Engineer: The binder covers a strand and loop on the target, a tail assembly chaperone, along with one face of a neighbouring helix. Here is the target: MAIAINLDDLRKKHPVAKTEFVLDGITFKVPAKLPMFVALKMGDEDALQDGLREWLGADQYELFSASDISTDEFQALFEALYGAGAGESVPSVS

The starting antibody Fv is: VH: EVQLVESGGGLVQPGGSLRLSCAASGFTVSDFLIHWVRQSPGKGLEWVARIRPKVDVKRYADSVKGRFTISADTSKNTAYLQMNSLRAEDTAIYYCSRPSEDSDFYMLYWGQGTLVTVSS VL: DIQMTQSPILLSASVGDRVTITCRASQDSSLVVAWYQQRTNGSPRLLIYSATSLQSGVPSRFSGSRSGTDFTLTISSLQPEDEADYYCQQFGLKSTTFGAGTKVEIK

Co-folded model of the target and the binder:
């Protein structure tokens, strides 16, 4: 017996919502749920920049990449938006 | 309907002060980035200042830093520009503006402007 | 601050002409750009946002383009109501900058 899950139906029932954060008084709008392939790129140091571009889009990436945000601040932001451990998928090497 | 109405312009002597008001209707001023932009003969549009009222973050053009103060009063749904130590080159029409709901980056709504004349 | 060098300052053209206005940014970062129209005695009106996107209610004869640090506003067939001043604008985290403006006159 074949069981098919229809993602088109699931997505219609749960439309993509947006959330936001503020940096230097400027509102940035991002998906409320982190897209899976964006999350994968965020956890890969070779793909991080592409992940950020997909996450933010062109205009917001231009502004965000010019900011002086620290890595600690970015981690705190990402945890506040998506929960602990989001964007930290690289295993420990030590 | 989104509206912005500037007031408080007038004639003032060099070194004087004025306070401009930007009365907002159809939206809550604390929810948006609010700009002041001025326009003088021969210089066109010049951005002056902006505020994000909810977090009280303010930015100013270099030409007005130390002389102008932007603020907002959420109880009156109004933004203000306090202009001190006015100079002849501050003579301009002053507009306030607000972005779209989708992006802070682009000034979609503008008031009609209020004229400030700095002259002896 | 980023400077936006706009040219020409004055453009005189006939109805039906293709008109091109250029802004050049002084830096190749933080290039979030819009174009505005201002008719005599009017407030500024947003035409183009995100360098190339047409604002709702703006006629399709207006278009924007970008090549590196060069931004262009084009009116494909100039109409009498297009007589106005035109400004590019760059948005940044610390400040916002307008170009000096272009006056478009119908001859």

How should I read the comparisons?

Analyst: All structures and binding effects here are computed, and none is measured. H: and L: mark the binder's heavy and light chains, numbered sequentially, while target residues have no prefix. The covered surface runs from Val22 to Lys29 and from Asp59 to Ser67. Each step is compared with the reference, the best design so far.

Engineer: What does H:F105Q + L:S30R + L:S50H do?

Analyst: Predicted binding is greatly reduced. In the reference, H:Phe105 of CDR-H3 rests against Ile26, Asp59, Gln60 and Leu63, L:Ser30 makes a backbone hydrogen bond with Glu62, and L:Ser50 bonds to Asp59. The variant has no reliable pose, and no single swap can be blamed.

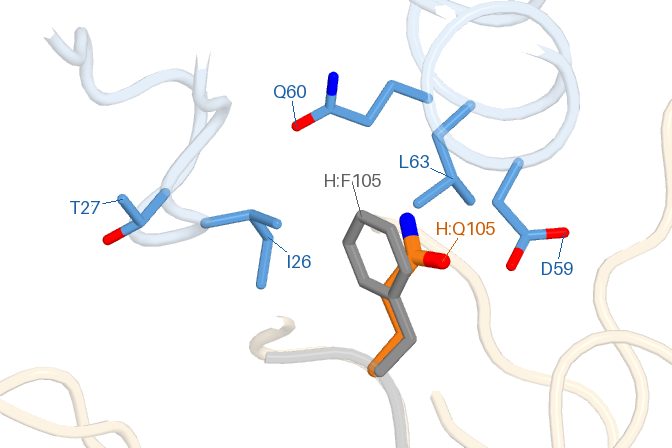
H:F105Q near Ile26, Asp59 and Leu63, overlaid on the reference pose, with the old side chain gray, the new one orange and target residues blue. Dashes in these pictures mark polar contacts in a single prediction; the text follows the consensus of the predictions, so the two can differ.

Engineer: And H:F105N alone?

Analyst: The predicted effect is strongly negative, again without a dependable pose. A small polar amide probably cannot replace the ring that covers hydrophobic Ile26 and Leu63.

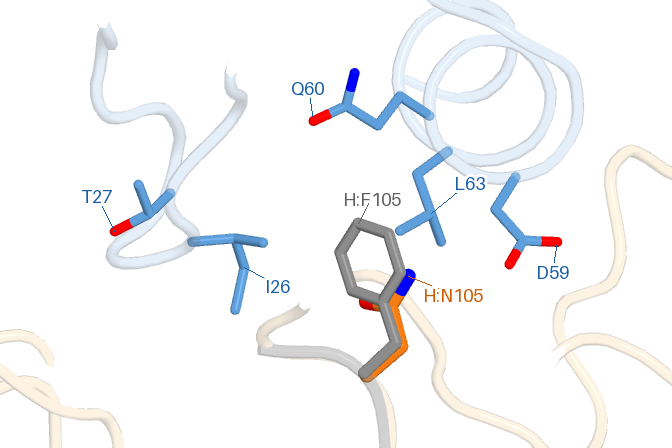
H:F105N overlaid on the reference pose, beside Ile26, Gln60 and Leu63.

Engineer: How about H:D104G + L:G92R?

Analyst: The pair is predicted to be deleterious. H:Asp104 lies against Thr27, hydrogen bonding to its side chain and backbone, while L:Gly92 grazes Leu63. Glycine may loosen CDR-H3, or arginine may crowd CDR-L3, but the uncertain pose cannot tell us which.

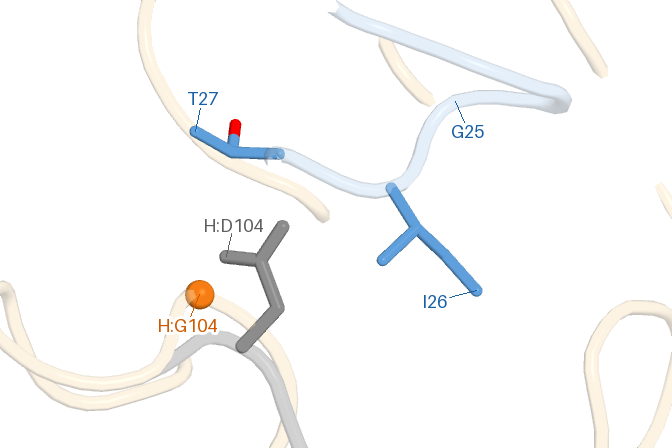
H:D104G with Gly25, Ile26 and Thr27.

Engineer: What happens with H:D104F + L:S30N?

Analyst: Predicted binding is sharply reduced. Phenylalanine lacks the polar side chain that H:Asp104 offers Thr27, and the other swap alters CDR-L1 beside Glu62. The new contacts cannot be established, so the cause stays open.

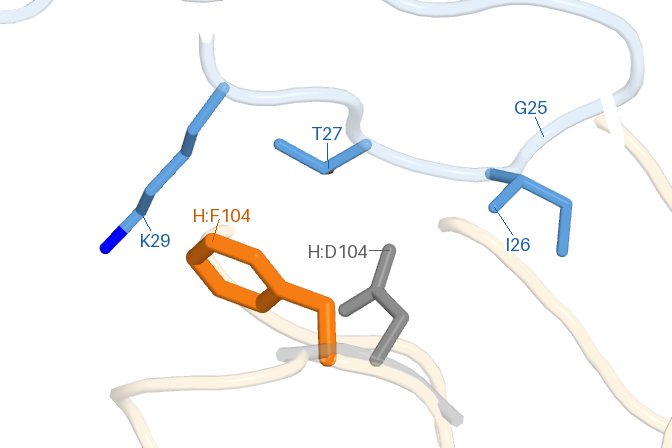
H:D104F near Ile26, Thr27 and Lys29.

Engineer: Take H:D104Y + H:F105V + L:S30I.

Analyst: That has a large negative predicted effect, and the model finds no convincing placement. Valine is hydrophobic but may be too short to reach across Ile26 and Leu63 as phenylalanine does. The accompanying swaps beside Thr27 and Glu62 could also contribute.

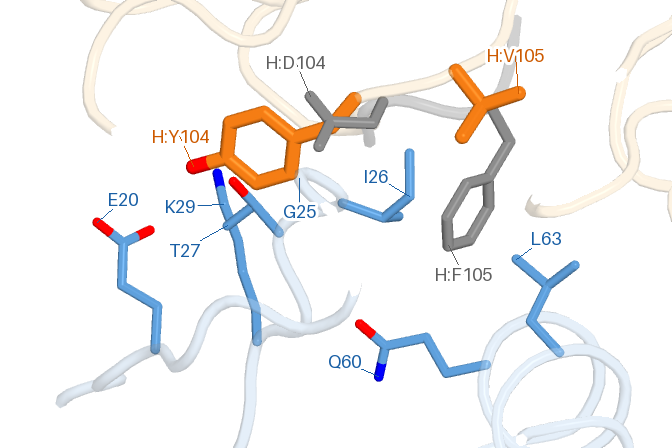
H:F105V + H:D104Y overlaid on the reference pose, near Ile26, Thr27 and Leu63.

Engineer: What of H:D104Y + L:S29H + L:L93E?

Analyst: It is predicted to be highly deleterious, with the pose unresolved. L:Ser29 only brushes Glu62, but L:Leu93 of CDR-L3 nestles among Ile26, Phe28, Leu63 and Ser67. Burying a charge in that mostly nonpolar patch is a plausible cause, though the swap is not isolated.

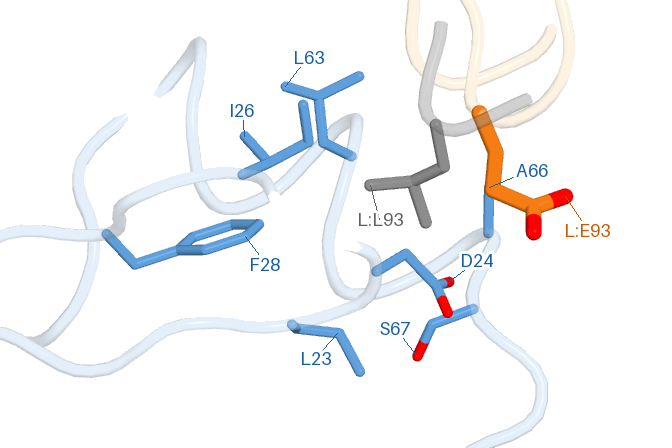
L:L93E overlaid on the reference pose, among Ile26, Phe28, Leu63 and Ser67.

Engineer: How does H:R50N + L:K94H fare?

Analyst: Predicted binding is reduced. L:Lys94 forms a salt bridge with Asp24, which the shorter, mostly neutral histidine hardly reaches. Asparagine at H:50 gives up a faint contact with Ile26. H:Arg59 also trades its Asp24 salt bridge for a backbone bond, so leaving that acid without a charged partner may explain the loss.

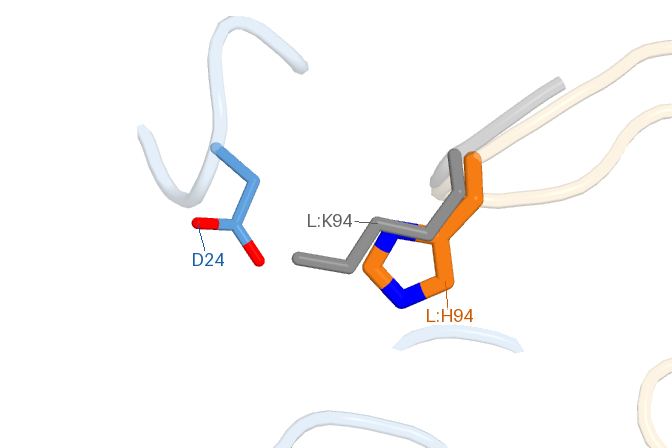
L:K94H beside Asp24.

Engineer: And H:R59M?

Analyst: Predicted binding is essentially unchanged, so the reference stays. Methionine in this CDR-H2 position merely skims Asp24, where arginine makes a salt bridge. That bridge appears dispensable, perhaps because L:Lys94 is still available.

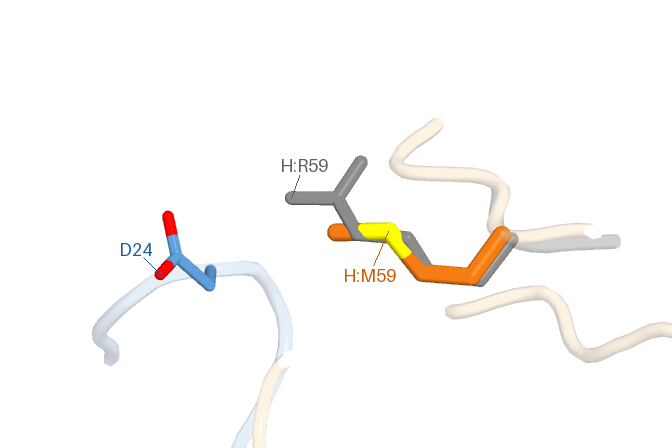
H:R59M beside Asp24.

Engineer: What comes of H:R52K + L:F91Y + L:G92P?

Analyst: The predicted effect is heavily negative, and no trustworthy pose emerges. H:Arg52 normally bonds to Thr27 and the Gly25 backbone, and L:Phe91 leans on Ile26 and Leu63. Lysine changes the bonding geometry, tyrosine brings a hydroxyl to a nonpolar site, and proline restricts the loop. Any of these might matter.

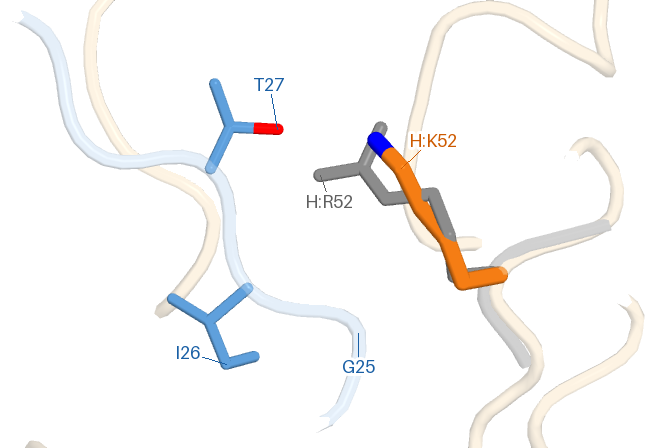
H:R52K overlaid on the reference pose, near Gly25, Ile26 and Thr27.

Engineer: Consider L:F91W by itself.

Analyst: It is predicted to be deleterious. Tryptophan is also aromatic, but the space against Ile26 and Leu63 may not accommodate its larger ring system. That is an inference, since the variant's placement is uncertain.

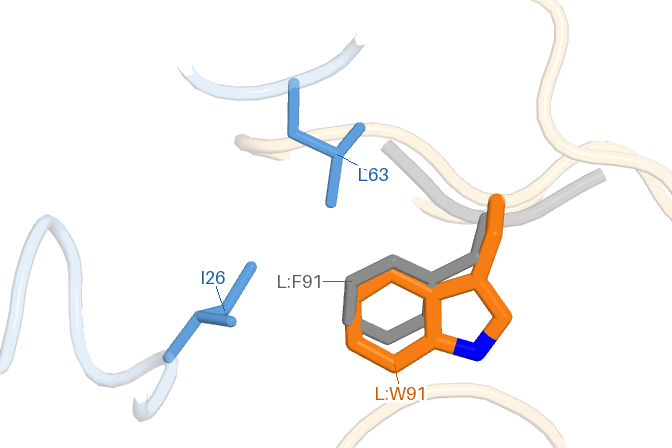
L:F91W with Ile26 and Leu63.

Engineer: And L:L93P?

Analyst: Predicted binding is much reduced, with no secure pose. Proline has less reach than leucine and constrains the backbone, so it probably cannot fill the patch formed by Ile26, Phe28 and Leu63.

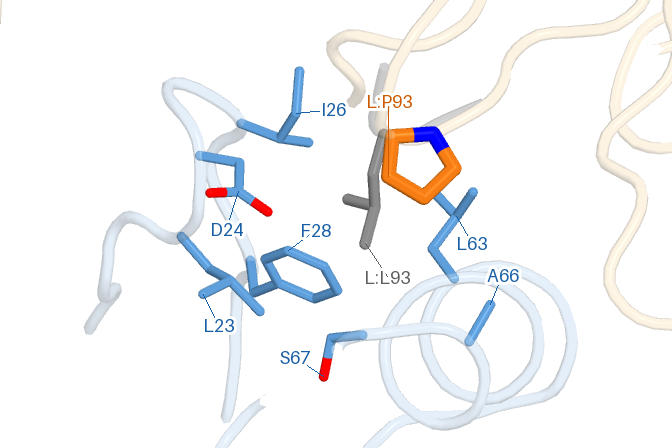
L:L93P overlaid on the reference pose, near Ile26, Phe28 and Leu63.

Engineer: What does H:R52N give?

Analyst: Predicted binding is improved, and this becomes the reference. Asparagine keeps arginine's contact and backbone hydrogen bond with Gly25 but drops the Thr27 bond. Elsewhere, H:Tyr106 settles against Asp59 and L:Leu93 reaches Ala66, while the H:Arg59 salt bridge and the contacts of H:Leu33 with Ile26 and L:Leu93 with Phe28 disappear. A compact amide may suit this tight loop, though the contacts do not clearly explain the gain.

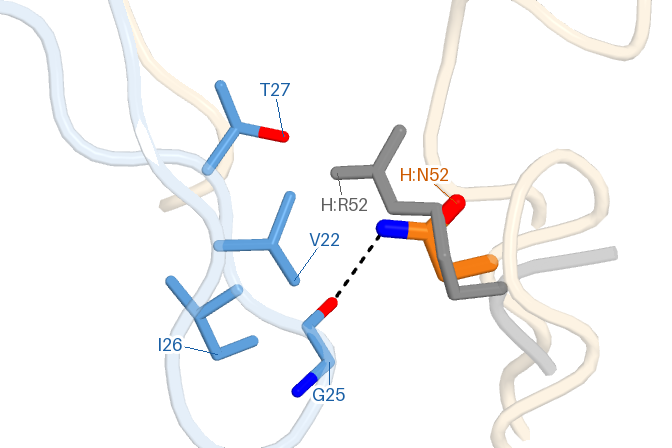
H:R52N with Val22, Gly25 and Thr27.

Engineer: On that background, what about H:D104Y alone?

Analyst: It is predicted to be neutral and is not carried forward. Tyrosine still lies against Thr27 but loses aspartate's hydrogen bonds. Possibly in compensation, H:Asn52 bonds to Thr27, H:Lys54 pairs with Glu20, and H:Arg59 bonds to the Asp24 backbone. The earlier losses involving this swap may therefore stem from its companions, although the background differs.

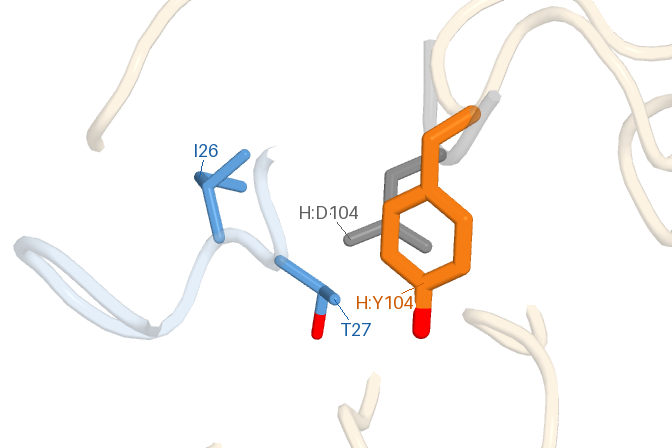
H:D104Y beside Ile26 and Thr27.

Engineer: How does H:F105W + H:Y106K compare?

Analyst: The predicted effect is positive, and both swaps enter the reference. Tryptophan gives up Ile26 but keeps Asp59, Gln60 and Leu63, and adds a hydrogen bond to Asp59 that phenylalanine cannot make. Lysine loses tyrosine's bond to Asp59 and finds no lasting partner, though its charge may suit the acidic helix.

H:Arg59 regains its salt bridge, L:Arg66 forms one with Glu62, and the L:Leu31 backbone also bonds to Glu62. H:Asp104 retains only its bond to the Thr27 backbone. Neither swap can take sole credit.

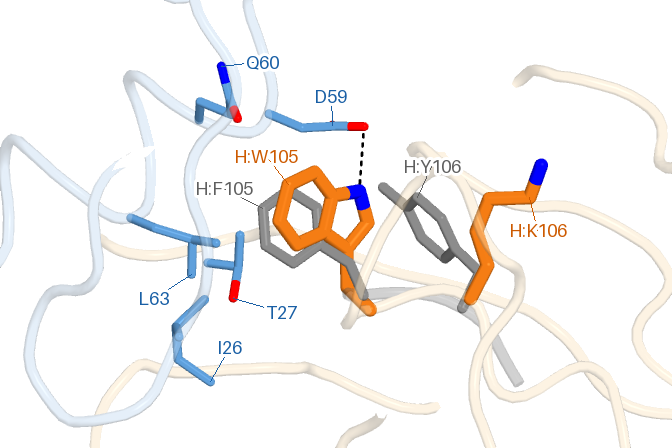
H:F105W + H:Y106K near Asp59, Gln60 and Leu63.

Engineer: What about H:N52F + L:L31R + L:L93P?

Analyst: Predicted binding is reduced. Phenylalanine touches Val22 and Gly25 but loses the backbone hydrogen bond. Arginine at L:31 rests on Glu62 without leucine's backbone bond, and the L:Arg66 bridge goes. Proline contacts Asp24, Ala66 and Ser67 but abandons Ile26, Phe28 and Leu63, which fits its poor predicted showing alone without proving it responsible here.

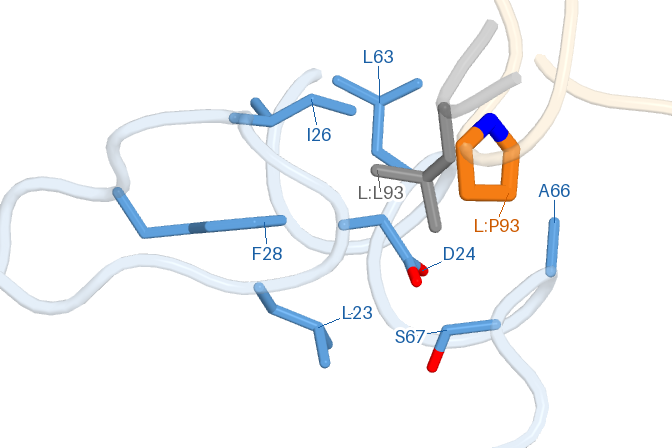
L:L93P near Asp24, Ile26, Phe28, Leu63 and Ala66.

Engineer: And L:S29H + L:S30R + L:L31Y?

Analyst: The set is predicted to be beneficial and is kept. In the reference, L:Ser30 by now only grazes the helix. Arginine extends along Ser65 and Ala66, hydrogen bonds to the Ser65 backbone, and uses its own backbone to bond with Glu62. L:His29 stays as marginal as serine, and L:Tyr31 loses leucine's Glu62 bond.

H:Arg50 gains contact with Ile26, L:Leu93 exchanges Leu63 for Ala66, and the L:Arg66 bridge is lost. The reach of L:Arg30 may help, but it is not isolated, and the same swap appears in the unfavorable first step.

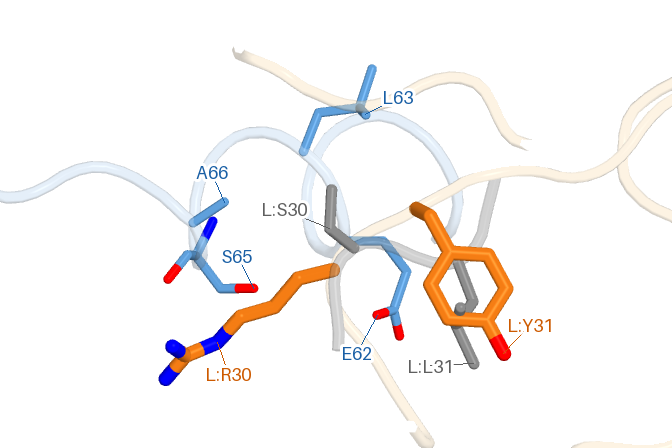
L:S30R + L:L31Y along Glu62, Leu63, Ser65 and Ala66.

Engineer: Which design comes out best overall?

Analyst: The one carrying H:R52N + H:F105W + H:Y106K + L:S29H + L:S30R + L:L31Y. Its predicted binding is greatly improved over the start, with moderate confidence in the modelled interface. Its sequence is: VH: EVQLVESGGGLVQPGGSLRLSCAASGFTVSDFLIHWVRQSPGKGLEWVARINPKVDVKRYADSVKGRFTISADTSKNTAYLQMNSLRAEDTAIYYCSRPSEDSDWKMLYWGQGTLVTVSS VL: DIQMTQSPILLSASVGDRVTITCRASQDHRYVVAWYQQRTNGSPRLLIYSATSLQSGVPSRFSGSRSGTDFTLTISSLQPEDEADYYCQQFGLKSTTFGAGTKVEIK

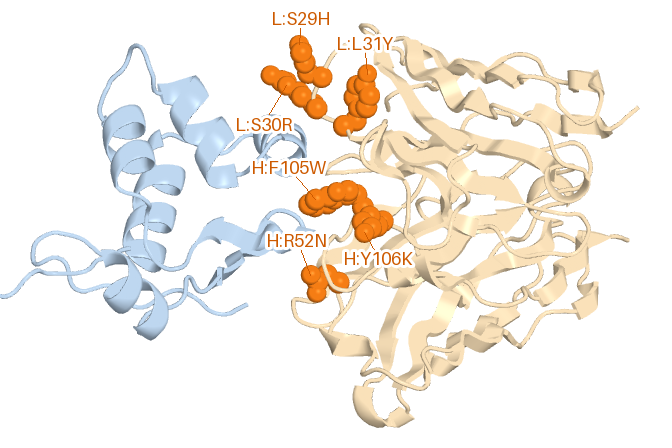
The whole final complex, with the target pale blue, the binder pale orange and side chains that differ from the start as orange spheres.

Engineer: So what does this target want from a binder?

Analyst: The predictions favor hydrophobic cover over Ile26, Phe28 and Leu63, supplied by phenylalanine at L:91, leucine at L:93 and a large aromatic at H:105, where tryptophan can also bond to Asp59. Around that core, they favor a compact hydrogen bond donor at H:52 for the Gly25 backbone. Less certainly, they favor a positive charge at L:94 for Asp24 and arginine at L:30 along the helix.

H:59 tolerates methionine, and H:104 tolerates tyrosine with H:Asn52 present. The predictions argue against a small polar residue at H:105, tryptophan at L:91 and proline at L:93. On weaker evidence from combined swaps, they also disfavor an acid at L:93 and leaving Asp24 without a charged partner.